# Antibody side chains at the surface of a putative response regulator

The antibody Fv reviewed here covers two helices and the intervening strand of a putative response regulator. This surface mixes acidic and other polar side chains with exposed hydrophobic ones.

Target sequence: MSAVVASRQQILLVDDEEDALVELAESLGNEGFVCFCATSVTDALQELTLHPDIGLVITDLRMPEESGISLIKRLREHTSRQHLPVIVMSGHAEMDDVSDMLRLQVLDLFRKPIYLVRLIDTLNNLFPRA

Starting Fv: VH: QVQLQESGPGLVKPSETLSLTCTVSGFSISGGFWHWVRQAPGKGLEWLGVISLNGITNYNTPFTSRLTISVDTSKNQFSLKLSSVTAADTAVYYCARYFTPSNIHWGQGTLVTVSS VL: EIVLTQSPDFQSVTPKEKVTITCRASQSVNSWLHWYQQKPDQSPKLLIKHASTLESGIPSRFSGSGSGTDFTLTINSLEAEDAATYYCQQLSYYPFTFGQGTKLEIK

The predicted pose of the binder on its target:
Amino acid sequence: MSAVVASRQQILLVDDEEDALVELAESLGNEGFVCFCATSVTDALQELTLHPDIGLVITDLRMPEESGISLIKRLREHTSRQHLPVIVMSGHAEMDDVSDMLRLQVLDLFRKPIYLVRLIDTLNNLFPRA
Amino acid sequence: QVQLQESGPGLVKPSETLSLTCTVSGFSISGGFWHWVRQAPGKGLEWLGVISLNGITNYNTPFTSRLTISVDTSKNQFSLKLSSVTAADTAVYYCARYFTPSNIHWGQGTLVTVSS
Amino acid sequence: EIVLTQSPDFQSVTPKEKVTITCRASQSVNSWLHWYQQKPDQSPKLLIKHASTLESGIPSRFSGSGSGTDFTLTINSLEAEDAATYYCQQLSYYPFTFGQGTKLEIK
Repeated sequence: MSAVVASRQQILLVDDEEDALVELAESLGNEGFVCFCATSVTDALQELTLHPDIGLVITDLRMPEESGISLIKRLREHTSRQHLPVIVMSGHAEMDDVSDMLRLQVLDLFRKPIYLVRLIDTLNNLFPRA
Repeated sequence: QVQLQESGPGLVKPSETLSLTCTVSGFSISGGFWHWVRQAPGKGLEWLGVISLNGITNYNTPFTSRLTISVDTSKNQFSLKLSSVTAADTAVYYCARYFTPSNIHWGQGTLVTVSS
Repeated sequence: EIVLTQSPDFQSVTPKEKVTITCRASQSVNSWLHWYQQKPDQSPKLLIKHASTLESGIPSRFSGSGSGTDFTLTINSLEAEDAATYYCQQLSYYPFTFGQGTKLEIK
């Protein structure tokens, strides 16, 4: 019987750029978070199905086929996922900062390039170690 | 580009442990999910299990008592151990990277024969 | 565990004909079903992902359809190079499972 190692909050990272996802997942993994990756809204929704303990989504807005805004809307329409916290990453003003955040109930917005120290501080406040 | 290469003994005796390593190149093993799949000669594909970087595993039901999948990040490798093998475990073994459910890379495959 | 049953197990086909292969799941897999092509001594090659999305670099004569429990792979005008074994795989729930395979040969 394998021992189960306790880990920090499971986080879904959504961005169409694979290299960016790997780099961010490594950085957050070094802080003890468990990261899952998706390059599309379709993959993101499946990751949430496969890993029901995911408790935060960090998503880019600009992606092929469906935007991150579409992902957020679909989460808010889902009976068991409607309260899932979402942090948005944006490389452009695709979203009116305050008004859109309130309308879509996003937790925070990070403009690219992502300042990892600020993101980690935000995550530590949301999910304290002890 | 991501490349996956299986390695290990091609011949294993019955009741012993089959041990394989998948070496990942062109990419860090820190990203994605790392799978083993096998195919007995003349038969179909059989999913064995998966491991994440943090040691989270899921094993196919028939193998839960015999299968161990592990990761060695310092060598950029992940491995499979299958204990108490029989002739039924003779197969081509594939490693695979599932970065997302839609982004899948397969290794080359290696034949392992279980025979006296 | 979700069992995938393909039909037929084997088919001998004439070039230029339309070929259909079915995959039936023992319970709903929504649209999380992939189709693979495998030639002898090669790794499986992804053809269709998420029931109907054609993988980059795959010829347009291949298509997929279906959702829930019933899925179809279609080869609209068979070419000699399409002789291979075809597998469906579900990725809706662990453990992931494969169909038993459908072998296509050229007459």

Residues are numbered sequentially along each chain, not by an antibody scheme. All structures and outcomes come from computational assessment of the interface, with nothing measured experimentally. Each candidate is compared with the parent sequence, meaning the best design up to that point.

## 1. Light-chain L91Y

With L91Y in CDR-L3, the modelled interaction gets weaker. Light-chain Leu91 hydrogen-bonds through its backbone to target Gln46, whereas the tyrosine variant has no reliable pose. Tyrosine offers the same backbone, so its larger side chain may be hard to accommodate.

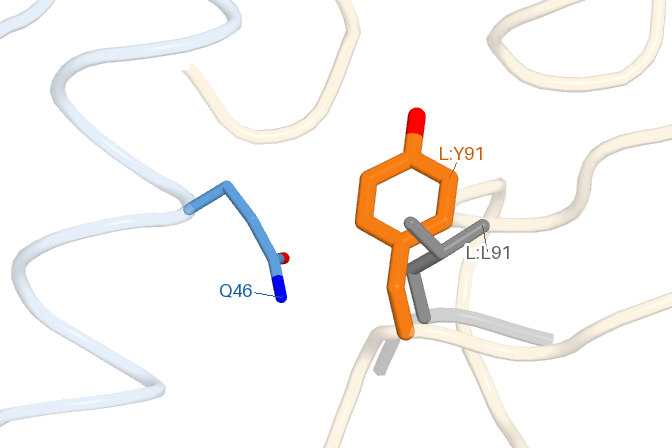
Light-chain L91Y is shown with the old side chain in gray, the new one in orange and target Gln46 in blue. The close-ups each come from a single predicted structure, whose polar contacts are dashed; some don't hold up in repeat predictions, and the text doesn't count them.

## 2. Light-chain W32N

The W32N candidate scores below the parent sequence. In CDR-L1, Trp32 lies against target Thr42, Asp43 and Gln46 and hydrogen-bonds to Gln46. With asparagine, the complex cannot be modelled with confidence. A small amide probably cannot replace the broad surface of the indole ring.

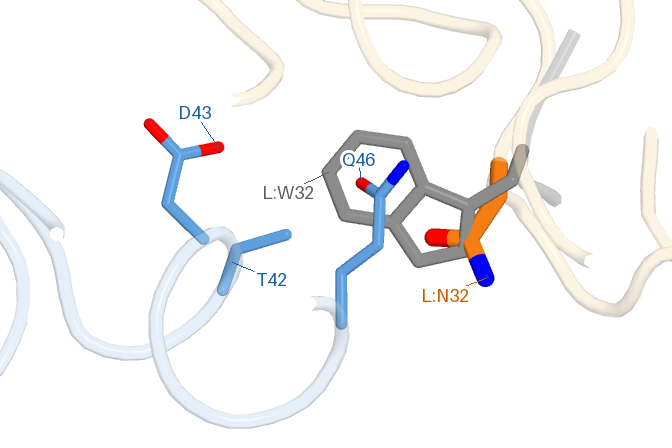
Light-chain W32N is shown with target Thr42, Asp43 and Gln46.

## 3. Light-chain Y93I

The modelled interface improves with Y93I, and this CDR-L3 replacement is carried forward. Tyrosine rests against target Thr49, while isoleucine only grazes target Leu50. Heavy-chain Ser30 also loses its hydrogen bond to target Glu26. These contacts do not explain the gain.

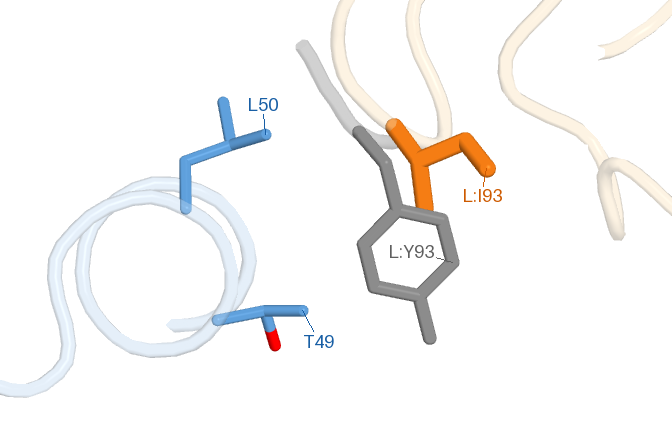
Light-chain Y93I appears beside target Thr49 and Leu50.

## 4. Heavy-chain L53N

L53N in CDR-H2 is predicted to stabilize the complex and joins the parent sequence. Leucine has no persistent target contact, and asparagine only brushes target Phe33 and Val34, while heavy-chain Ser30 loses its packing against target Glu26. A polar residue may suit this peripheral position better, but the contacts offer no clear cause.

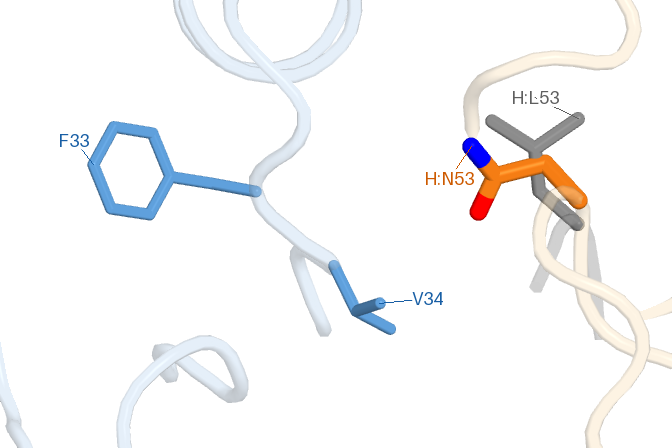
Heavy-chain L53N is drawn with target Phe33 and Val34.

## 5. Heavy-chain F33L

The modelled interaction gets much stronger with F33L, which is retained. The CDR-H1 phenylalanine contacts target Phe36 and His51, and leucine keeps only the Phe36 contact. Meanwhile, heavy-chain Asn54 gains a hydrogen bond to the backbone of target Gly32. The smaller hydrophobic side chain may preserve useful packing while letting CDR-H2 settle against the target.

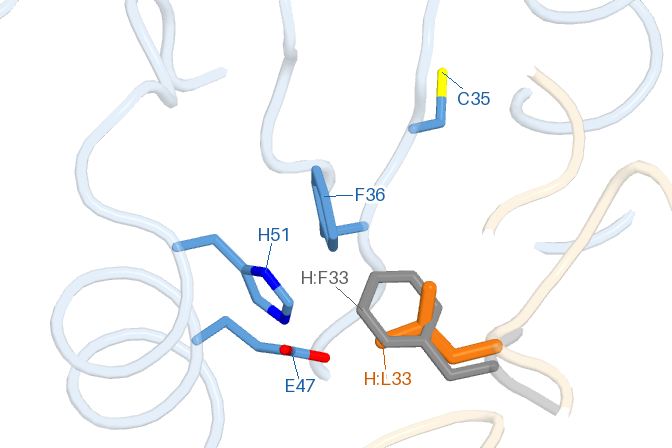
Heavy-chain F33L is shown with target Cys35, Phe36, Glu47 and His51.

## 6. Light-chain W32Y

The modelled interface deteriorates sharply with W32Y. Tyrosine still lies against target Gln46 but lacks tryptophan's hydrogen bond to it and the packing against Thr42 and Asp43. Light-chain Ser92 loses its backbone bond to Gln46, and heavy-chain Asn54 loses its contacts with target Gly32 and Val34. New hydrogen bonds from light-chain His50 to target Asp43 and Gln46 do not compensate. Together with W32N, this suggests that the position needs the full reach of the indole.

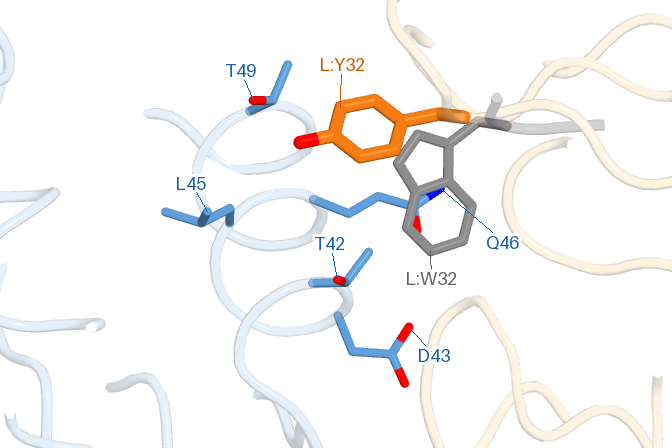
Light-chain W32Y appears with target Thr42, Asp43, Leu45, Gln46 and Thr49.

## 7. Heavy-chain S102L

S102L scores far below the parent sequence. Ser102 in CDR-H3 hydrogen-bonds to target Asp43, and the leucine variant yields no dependable pose. The likely cost is exchanging a hydroxyl for nonpolar bulk beside a carboxylate.

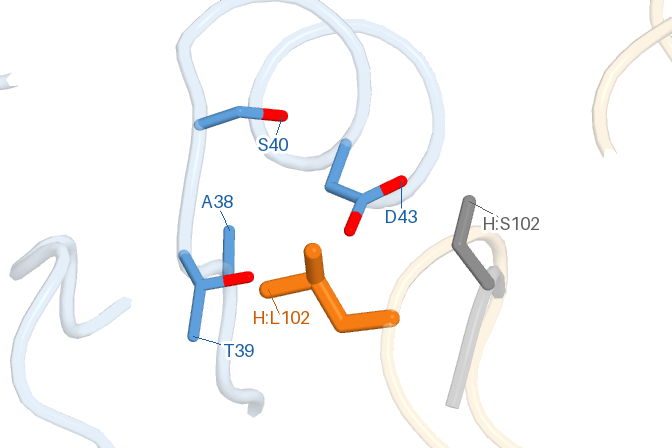
Heavy-chain S102L is laid onto the earlier design's pose, with target Ala38, Thr39, Ser40 and Asp43.

## 8. Heavy-chain L33N

L33N is predicted to destabilize the complex, so leucine stays. Its packing against target Phe36 gives way to glancing contacts with Phe36, Glu47 and His51. Heavy-chain Ser52 now meets Phe36, but the hydrogen bonds from heavy-chain Asn54 to target Gly32 and from light-chain Tyr94 to target His51 disappear. Being smaller than phenylalanine is apparently not enough, as the target's aromatic ring seems to favor a nonpolar partner.

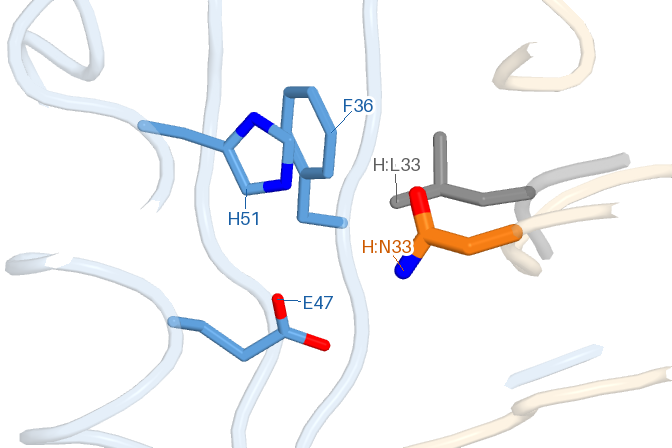
Heavy-chain L33N is drawn beside target Phe36, Glu47 and His51.

## 9. Light-chain Y94R

With Y94R, the modelled interaction gets much weaker. Tyr94 in CDR-L3 rests against target Leu50 and His51 and hydrogen-bonds to the histidine. The arginine variant cannot be placed reliably. Although the target carries several acidic residues, a flexible, positively charged side chain appears poorly matched to this particular patch.

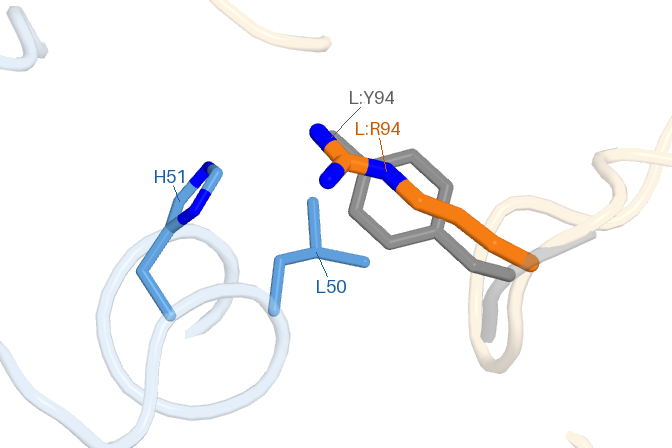
Light-chain Y94R is shown with target Leu50 and His51.

## 10. Light-chain Y94I

Y94I causes a large deterioration of the modelled interface. Isoleucine only skims target Leu50 and His51 and cannot supply tyrosine's side-chain hydrogen bond. Hydrophobicity alone seems insufficient, and both replacements here point to a need for the ring, its hydroxyl or both.

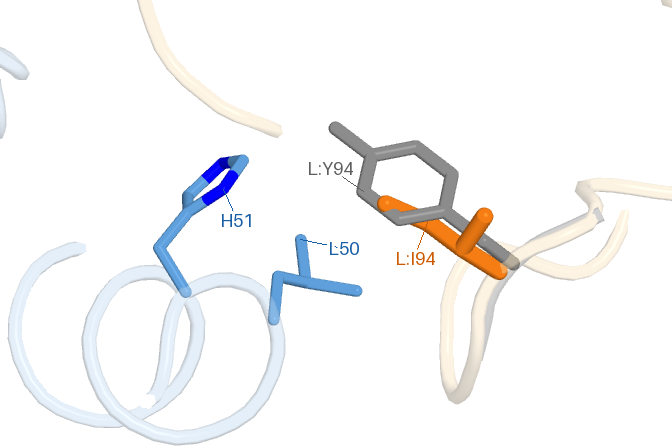
Light-chain Y94I appears beside target Leu50 and His51.

## 11. Light-chain L91F

The L91F candidate scores far below the parent sequence. Phenylalanine keeps the backbone bond to target Gln46 and adds packing against it, while light-chain His50 gains a hydrogen bond to target Asp43. However, heavy-chain Thr100 and light-chain Trp32 lose their packing against Asp43, as does heavy-chain Ile56 against target Val34. Taken with L91Y, this suggests that an aromatic ring here disturbs the wider fit.

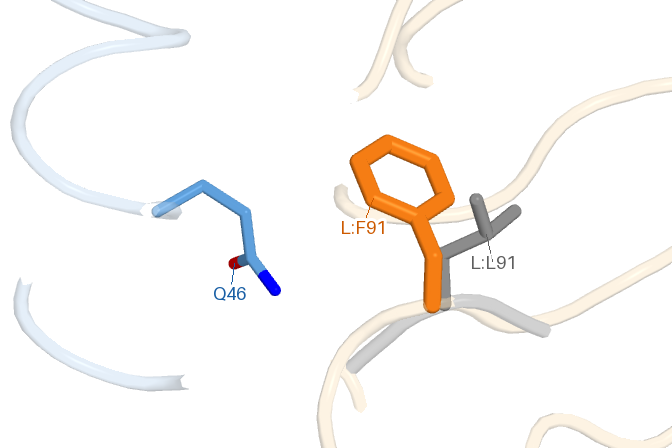
Light-chain L91F is drawn with target Gln46.

## 12. Heavy-chain S30F

S30F makes the modelled interaction stronger and is carried forward. In the current parent sequence, this CDR-H1 serine lies against target Glu26. Phenylalanine keeps that contact and extends to target Gly29. Because glycine has no side chain, it plausibly leaves an open patch of helix for the ring to cover.

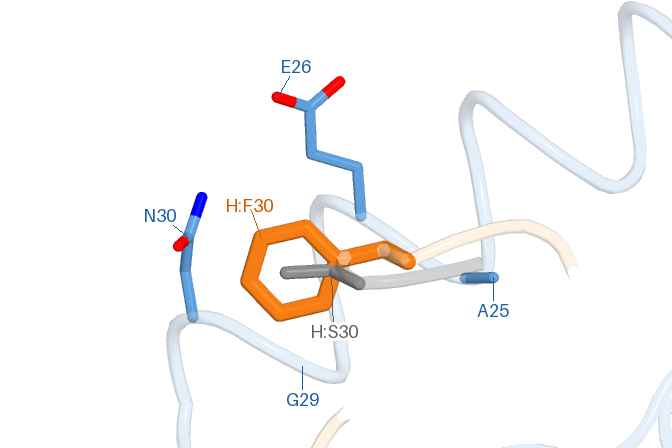
Heavy-chain S30F is shown with target Ala25, Glu26, Gly29 and Asn30.

## 13. Heavy-chain S102T

S102T scores about level with the parent sequence, which keeps its serine. Threonine preserves the hydrogen bond to target Asp43 and adds packing there, while light-chain Trp32 loses its own contact with that residue. Set against S102L, this suggests that a small, hydroxyl-bearing side chain is what matters.

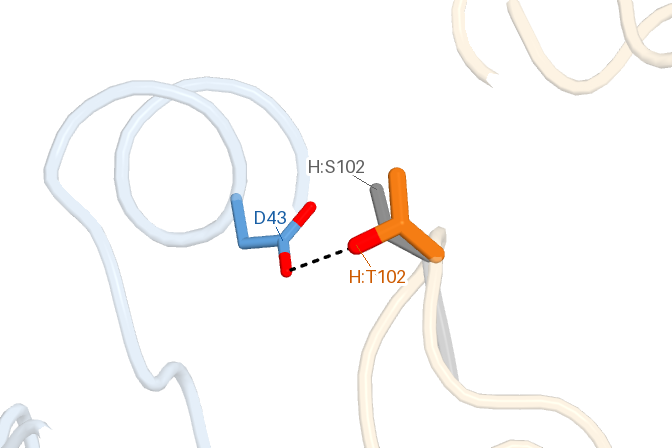
Heavy-chain S102T appears beside target Asp43.

## 14. Heavy-chain P101H

P101H is predicted to destabilize the complex severely. Pro101 in CDR-H3 nestles against target Asp43, Gln46 and Glu47. Histidine instead contacts Glu47 and Leu50, with a hydrogen bond to Glu47. Heavy-chain Thr100 loses both its hydrogen bond and its packing with Asp43, and heavy-chain Ile56 parts from target Val34. Compact, rigid proline probably maintains a loop shape that is worth more than the new bond.

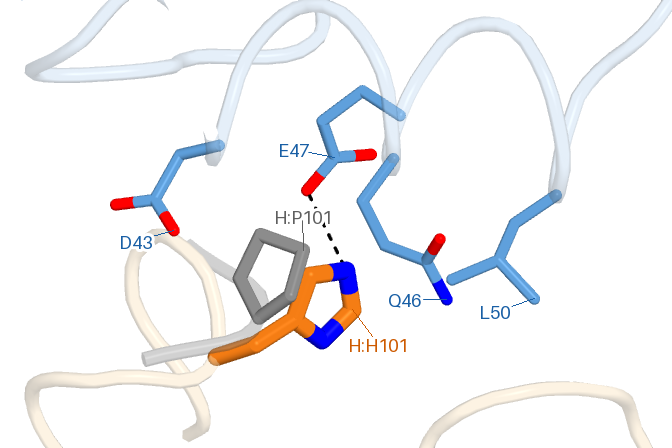
Heavy-chain P101H is drawn with target Asp43, Gln46, Glu47 and Leu50.

## The resulting design and the target's preferences

Candidate 12 is the best overall, combining heavy-chain S30F+F33L+L53N with light-chain Y93I. It scores far above the starting Fv, and its interface is predicted with confidence.

Final Fv: VH: QVQLQESGPGLVKPSETLSLTCTVSGFSIFGGLWHWVRQAPGKGLEWLGVISNNGITNYNTPFTSRLTISVDTSKNQFSLKLSSVTAADTAVYYCARYFTPSNIHWGQGTLVTVSS VL: EIVLTQSPDFQSVTPKEKVTITCRASQSVNSWLHWYQQKPDQSPKLLIKHASTLESGIPSRFSGSGSGTDFTLTINSLEAEDAATYYCQQLSIYPFTFGQGTKLEIK

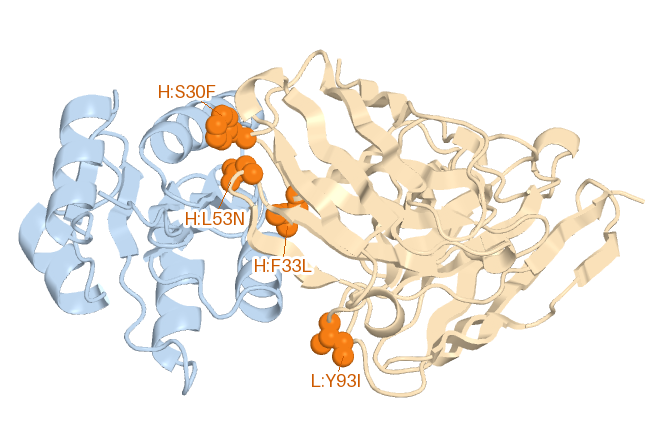
The whole final complex shows the target in pale blue and the binder in pale orange, with side chains that differ from the start as orange spheres.

Around target Asp43 and Gln46, the predictions favor tryptophan at light-chain 32, leucine at light-chain 91, proline at heavy-chain 101 and serine or threonine at heavy-chain 102. Target Leu50 and His51 are best served by light-chain Tyr94. On the heavy chain, the preferred side chains are a medium-sized hydrophobic one at 33, facing target Phe36, and an aromatic one at 30, over target Glu26 and Gly29. Heavy-chain Asn53 and light-chain Ile93 are favored despite making little contact. Heavy-chain Asn54, Ile56, Phe99 and Thr100 also support the modelled interface, although alternatives there are untested.

The predictions argue against aromatic rings at light-chain 91, smaller side chains at light-chain 32, arginine or isoleucine at light-chain 94, a polar amide at heavy-chain 33 and nonpolar bulk at heavy-chain 102. They favor preserving the network around target Asp43 and Gln46 over adding a local contact at its expense.